Q: The target is a CMP/dCMP-type deaminase domain-containing protein from Arenimonas: MRCADMHDPREREVLVSMAEHSLAQAHAPWSGLGVGAVVLTRGGDLHAGCNVESAAFPLGGCAERHAIAAAVLAEGPGMEIVAVAIAARDASGQLRAIPPCGACRQLIHEFGREAQVGWRTGDGTSAWHAIGALLPEAFELPPG

The starting antibody Fv, numbered sequentially along each chain, is: VH: QVQLQESGPGLVKPSQTLSLTCSFSGFLLPRPVVVVGWIRQPSGKGLEWLAYINWEDDKYYNPSLKSRLTISKDTSKNQVSLKITSVTAADTAVYFCARAFPGMLAYWGQGTLVTVSS VL: DIQMTQSTSSLSASVGDRVTITCRASQRVNGFVAWYQQKPGKAVKLLIYYASILDSGVPSRFSGSGSGTDYTLTISSLQQEDFATYFCQQYSITSSTFGQGTKLEIK

Predicted complex (target, then binder):
């Protein structure tokens, strides 16, 4: 089985710490919730994103989406996600456990059917799941 | 726990081929983004990266040494090997095996000294 | 290829001192810089990755900073166990380049 296996706690900590580092640039004036994400591709490159809110709320974007967009821009649409790490802090600086939203789960699945997804938990550790466990009946369009 | 251990000949004569083996444990075979590789350190000098290999058999070599280096793996034995051809005294060094993710070297072996001498 | 230069080969300092070790990349490396500690007879130890993130278990007196081409490792109050050789590294999954090292010695 060729899967991205994030068994090593040290490697898990690296990715989530990088996601946490990335949230420093978040633009979240309405929620106060800064979110960072890091996407690791099969090519071994890392791509960061942070959430960017908008006064036109539907235009806002999550950190994972922006990290995936950066990965596609840098490596092309054929890139494969091996892992996604997420971290969040509220306006007081407190860590918040924010798993990916449903839309981001779909997007991760489309670029990495076996991707590992992790996020910083409120106790300072991390939680990790395969994308298939987070989105067991993913939406798929039939071949055209 | 992740562990890496180097083994090598200790002494090699000039012009011969130096062969090194890294045995590792505490992780399943190198994952697509995990590389195992070789770094060396001549006495009193800095660290010099030699080569990386991943699970898919992609190989990356230090360009200045590429013509003399061959890295390979045996996934059934959890081993990575390095050969350096046409050795000279300049190849005398401590040779380290290390695991990188994603390119930073979180796990190192203790190193094995190889001396090139007549 | 990228070269990493540590212009200072050795430093003398006393316990309690603040020490800064510098590393310059020959081109921009976008924060993919790590710092390592090496003591004789001991395994090489990762201290800092992504320019400024402490590896787990590394004492908080260590810190890293920098961007573009210029990177630093700082030890805010030296302890006896901190006398060692320190290496910077530019890293990617396909290659790695180390600085020459800076030996930190007891004054």
């Amino acid at each position: 089985m060729r899967c991205a296996d994030m068994h090593d706690p040290r490697e898990r900590e690296v990715l989530v710490s990088m996601a946490e580092h990335s949230l420093a640039q978040a633009h979240a004036p309405w929620s106060g919730l800064g979110v960072g994400a890091v996407v690791l591709t099969r090519g071994g490159d890392l791509h960061a994103g942070c959430n960017v809110e908008s006064a036109a709320f539907p235009l806002g974007g999550c950190a994972e989406r922006h990290a995936i967009a950066a990965a596609v821009l840098a490596e092309g649409p054929g890139m494969e996600i091996v892992a996604v790490a997420i971290a969040a802090r509220d306006a007081s600086g407190q860590l918040r456990a924010i798993p990916p939203c449903g839309a981001c789960r779909q997007l991760i699945h489309e670029f990495g059917r076996e991707a590992q997804v992790g996020w910083r938990t409120g106790d300072g550790t991390s939680a990790w799941h395969a994308i298939g466990a987070l989105l067991p009946e993913a939406f798929e369009l039939p071949p055209g | 726990q992740v562990q890496l251990q180097e083994s090598g000949p200790g002494l090699v004569k000039p012009s011969q081929t130096l062969s090194l083996t890294c045995s590792f444990s505490g992780f399943l075979l190198p994952r697509p983004v995990v590389v195992v590789g070789w770094i060396r350190q001549p006495s009193g000098k800095g660290l010099e990266w030699l080569a990386y290999i991943n699970w898919e058999d992609d190989k990356y070599y230090n360009p200045s040494l590429k013509s003399r280096l061959t890295i390979s793996k045996d996934t059934s034995k959890n081993q990575v090997s390095l050969k350096i051809t046409s050795v000279t005294a300049a190849d005398t060094a401590v040779y380290f095996c290390a695991r990188a993710f994603p390119g930073m070297l979180a796990y190192w072996g203790q190193g094995t000294l190889v001396t090139v001498s007549s | 290829d990228i070269q990493m230069t540590q212009s200072t080969s050795s430093l003398s300092a006393s316990v309690g001192d603040r020490v800064t070790i510098t590393c310059r990349a020959s081109q921009r490396v976008n924060g993919f810089v790590a710092w390592y500690q090496q003591k004789p007879g001991k395994a090489v130890k990762l201290l800092i990755y992504y320019a400024s993130i402490l590896d787990s278990g590394v004492p908080s007196r260590f810190s890293g900073s920098g961007s573009g081409t210029d990177y630093t490792l700082t030890i805010s109050s030296l302890q006896q166990e901190d006398f060692a050789t320190y290496f910077c590294q530019q890293y990617s999954i396909t290659s790695s380049t180390f600085g020459q090292g800076t030996k930190l010695e007891i004054k």

A: Every structure and binding outcome here is computed rather than measured.

Q: Heavy A106, in CDR-H3, lies against target R10 and makes a backbone hydrogen bond to it. What's the likely effect of A106L?

A: Likely a large gain in binding, making this the running best. Leucine keeps both contacts. Elsewhere, heavy R31 gains a salt bridge with target E11, and heavy P32 leaves target R42. The larger side chain may fill space beside the target helix, though its unchanged contacts don't establish that.

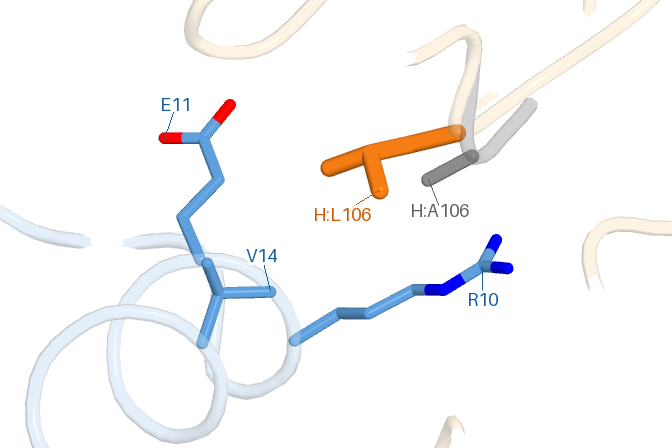
Heavy A106L beside target R10, E11 and V14, with the old side chain gray, the new one orange and target residues blue. Throughout, dashed lines are the polar contacts of just the one model drawn; some don't hold up in repeat predictions, and the text doesn't count them.

Q: Heavy R31, in CDR-H1, now has that salt bridge and a hydrogen bond to the backbone of target D5. Is the interaction likely to be reinforced by R31N?

A: No, likely left as is, so arginine stays. Asparagine keeps the hydrogen bond but gives up the salt bridge, which suggests that this charge pair is dispensable here.

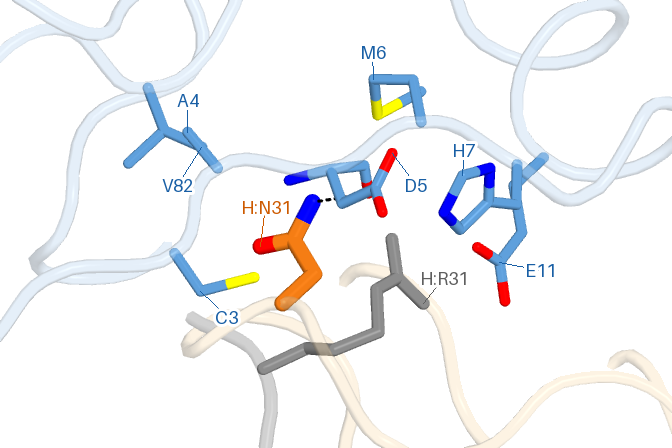
Heavy R31N with nearby target residues, including D5, H7 and E11.

Q: Light F32, in CDR-L1, has no consistent target contact in the running best. Would the F32K variant be a stronger or a weaker candidate for binding?

A: Stronger, the predictions suggest, and it joins heavy A106L in the running best. Lysine finds no lasting partner either, so the contacts don't explain the gain. A charged side chain may simply suit this spot if it faces solvent.

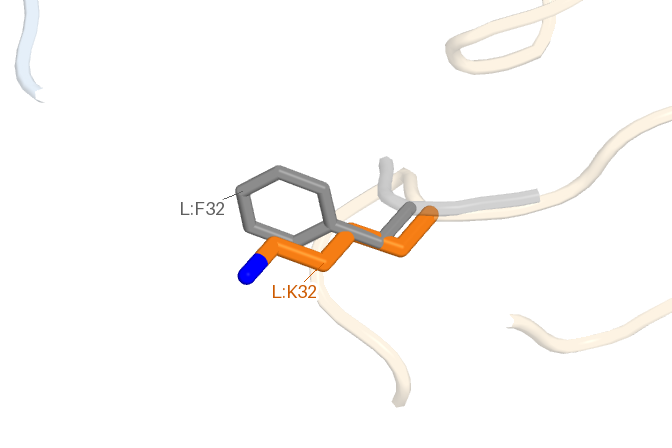
Light F32K, with no target residue near enough to draw.

Q: Heavy F101, in CDR-H3, nestles against target E11, V14, L15 and L40. Does F101Y cost us anything in binding?

A: Yes, predicted binding drops, and phenylalanine stays. Tyrosine retains target E11, L15 and L40 but loses V14, although neighbouring loop residues pick up contacts. Its hydroxyl probably fits poorly in this largely nonpolar patch.

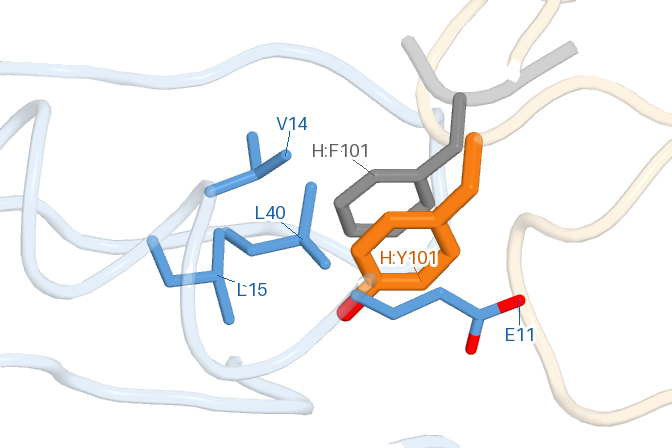
Heavy F101Y among target E11, V14, L15 and L40.

Q: Heavy W55, in CDR-H2, rests against target R42. What's the likely effect of W55E?

A: Likely a loss in binding, so the edit is dropped. Glutamate could in principle pair with arginine, but it makes no stable target contact. The broad tryptophan ring seems to give target R42 a surface that an opposite charge doesn't replace.

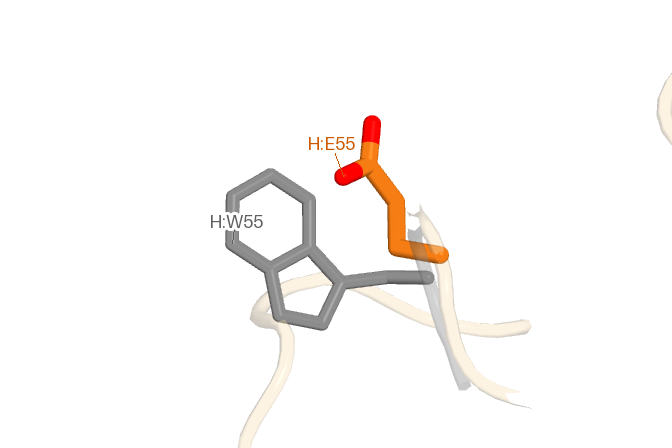
Heavy W55E, with the old binder overlaid on the new pose and no target residue near enough to draw.

Q: Heavy Y107, in CDR-H3, touches target D8 and R10 and hydrogen-bonds to D8. Is the interaction likely to be reinforced by Y107R?

A: No, likely undermined, and tyrosine is kept. Arginine forms a salt bridge with target D8 but brings its positive charge close to target R10. That repulsion, along with the lost ring packing, plausibly outweighs the new pairing.

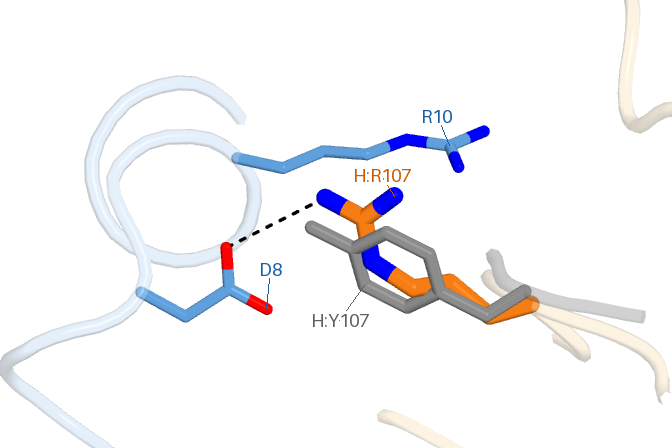
Heavy Y107R beside target D8 and R10.

Q: Light D55, in CDR-L2, forms a salt bridge with target R10. Would D55E make a stronger or a weaker candidate?

A: Weaker, by prediction, so aspartate remains. Glutamate preserves the salt bridge, but heavy-chain contacts rearrange: some appear, while heavy W55 loses target R42 and heavy F101 loses target V14. Accommodating the longer side chain may shift how the antibody sits.

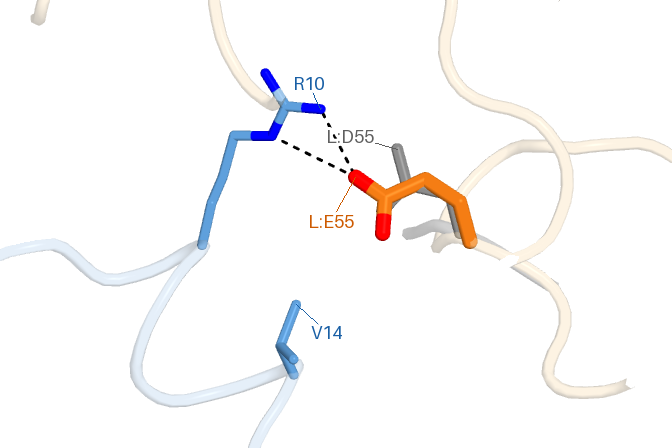
Light D55E beside target R10 and V14.

Q: Heavy E56, in CDR-H2, makes a salt bridge with target R42. Does E56W cost us any binding?

A: No cost; modelled binding holds, though without a gain the edit isn't carried forward. Tryptophan lies against target C3 and R42, while heavy V33 and W55 lose touch with that arginine. The new packing may roughly offset what is given up.

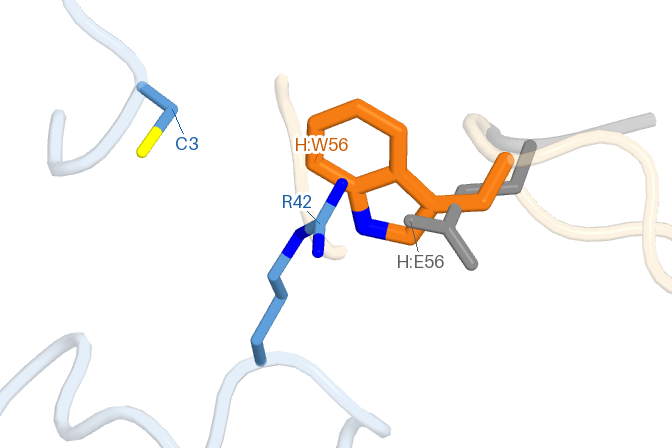
Heavy E56W beside target C3 and R42.

Q: Back at heavy F101, the ring contacts target E11, V14, L15 and L40. What's the likely effect of F101I?

A: Likely a loss in binding, leaving the running best unchanged. Isoleucine reaches only target E11 and misses the nonpolar residues. Taken with tyrosine, this suggests that the site needs both the reach of a ring and a nonpolar tip.

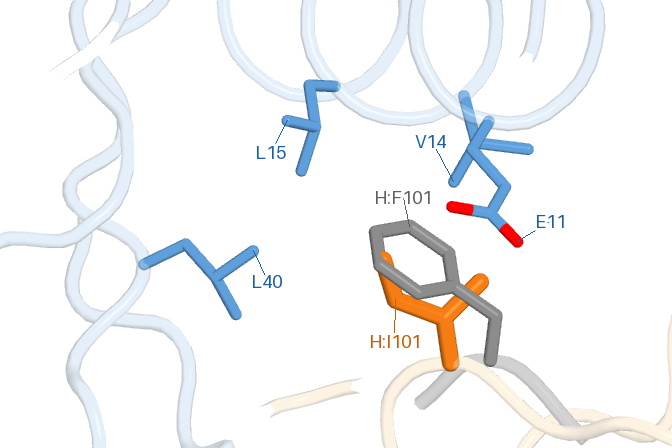
Heavy F101I with target E11, V14, L15 and L40.

Q: Heavy L28, in CDR-H1, has no regular partner on the target. Is the interaction likely to be reinforced by L28S?

A: No, likely left as is, and leucine stays. Serine doesn't engage the target either, which may be why such a change in size and polarity matters little.

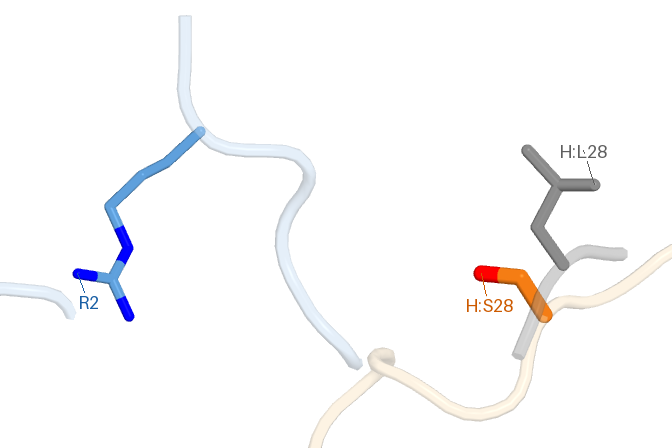
Heavy L28S with target R2.

Q: Heavy V33, also in CDR-H1, sits against target L40, R42 and G44. Would the V33N variant be a stronger or a weaker candidate?

A: Neither; it seems equivalent in the predictions, so valine is retained. Asparagine touches only target L40, suggesting that valine's other contacts contribute little.

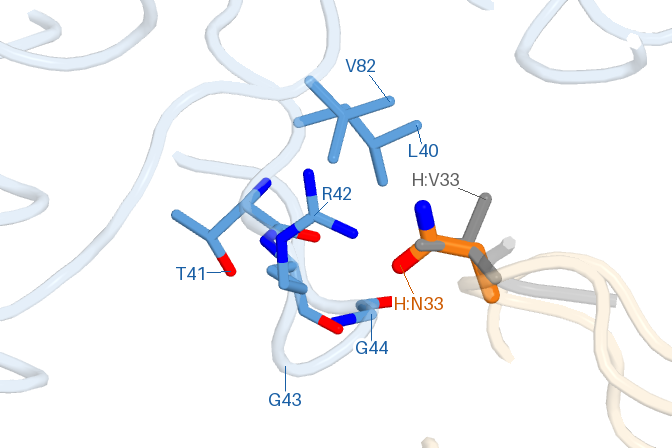
Heavy V33N with target L40 through G44, and V82.

Q: In the running best, heavy R31 hydrogen-bonds to target H7 and forms a salt bridge with target E11. Does R31S cost us anything?

A: Yes, binding is expected to fall, so arginine stays. Serine keeps the hydrogen bond and loses the salt bridge. Asparagine lost that bridge without penalty, albeit before light F32K, so charge alone is a poor explanation. Wider shifts may matter, since heavy W55 loses target R42 and light Y50 loses target H21.

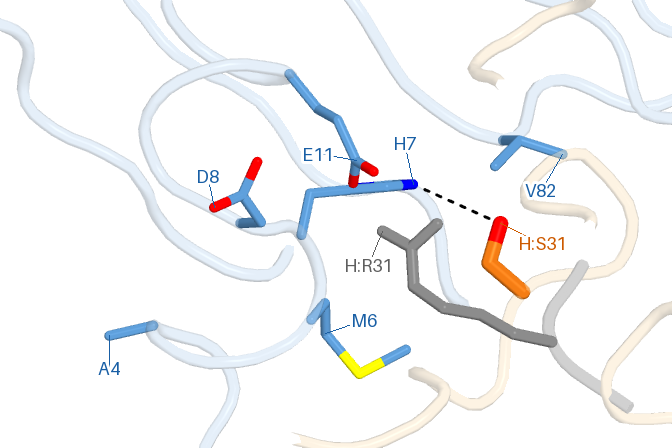
Heavy R31S with nearby target residues, including H7, D8 and E11.

Q: Returning to heavy W55 and its contact with target R42, what's the likely effect of W55Q?

A: Likely a loss in binding, and tryptophan is kept. Glutamine only grazes target C3. Both the neutral and the acidic replacement let go of target R42, which points to the missing ring more than to charge.

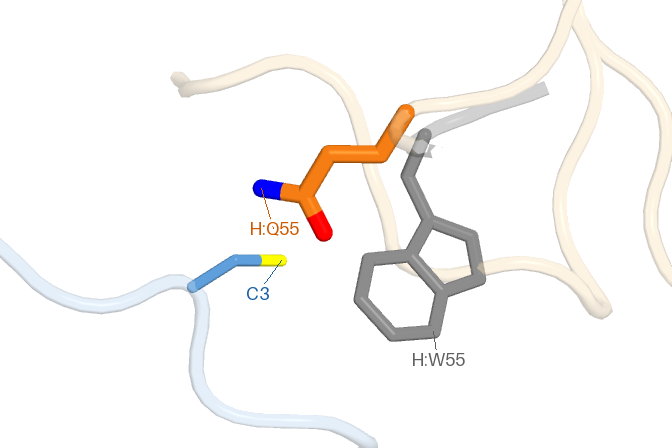
Heavy W55Q near target C3, with the old binder overlaid on the new pose.

Q: Heavy L28 still makes no persistent target contact. Is the interaction likely to be reinforced by L28M?

A: No, likely left as is, so the edit is set aside. Methionine, like serine, finds no steady partner, consistent with a tolerant position outside the interface.

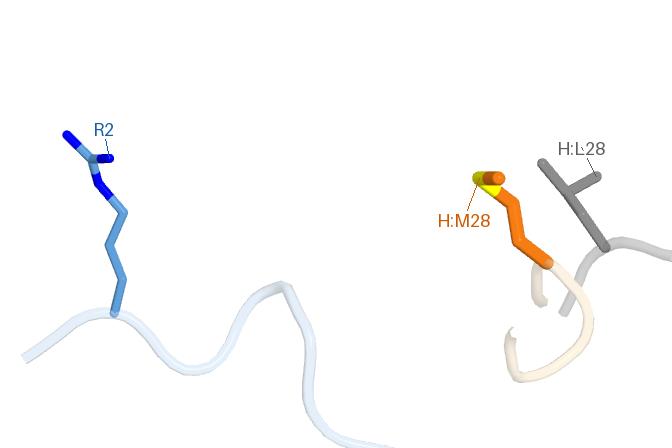
Heavy L28M with target R2.

Q: Which design comes out best overall?

A: The one carrying heavy A106L + light F32K. It is predicted to be a far better binder than the start, and its interface is modelled with confidence.

Its sequence is: VH: QVQLQESGPGLVKPSQTLSLTCSFSGFLLPRPVVVVGWIRQPSGKGLEWLAYINWEDDKYYNPSLKSRLTISKDTSKNQVSLKITSVTAADTAVYFCARAFPGMLLYWGQGTLVTVSS VL: DIQMTQSTSSLSASVGDRVTITCRASQRVNGKVAWYQQKPGKAVKLLIYYASILDSGVPSRFSGSGSGTDYTLTISSLQQEDFATYFCQQYSITSSTFGQGTKLEIK

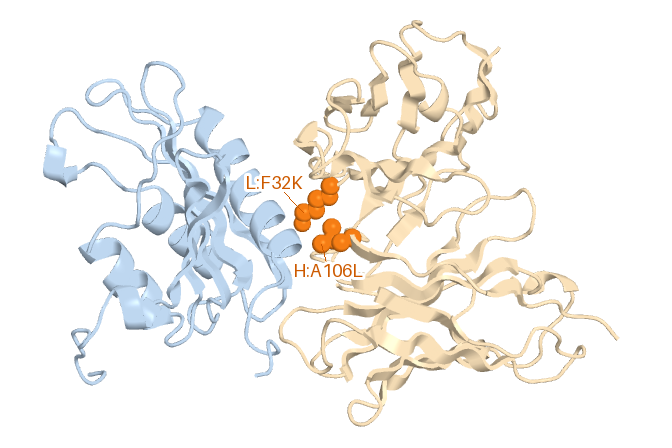
The whole final complex, with the target pale blue, the binder pale orange, and heavy L106 and light K32 as orange spheres.

Q: What does this target want from a binder?

A: The predictions favor nonpolar side chains along the target helix running from R10 to H21. Leucine at heavy 106 brings the largest gain and, in the final model, touches target V14. Phenylalanine at heavy 101 covers target V14, L15 and L40. Light Y49, Y50 and I53 also line the helix, though no trial tests them.

Around the target's charges, the predictions favor tyrosine at heavy 107 against D8 and R10, the short aspartate at light 55 against R10, and tryptophan at heavy 55 against R42. Heavy R99, also untested, pairs with target D8 and E11. Arginine or asparagine suits heavy 31, and lysine is preferred to phenylalanine at light 32. Heavy 28, 33 and 56 tolerate the replacements tried.

The changes predicted to hurt are adding a hydroxyl or removing the ring at heavy 101, trading the ring at heavy 55 for a smaller polar side chain, shrinking heavy 31 to serine, lengthening the acid at light 55, and placing a positive charge at heavy 107, next to target R10.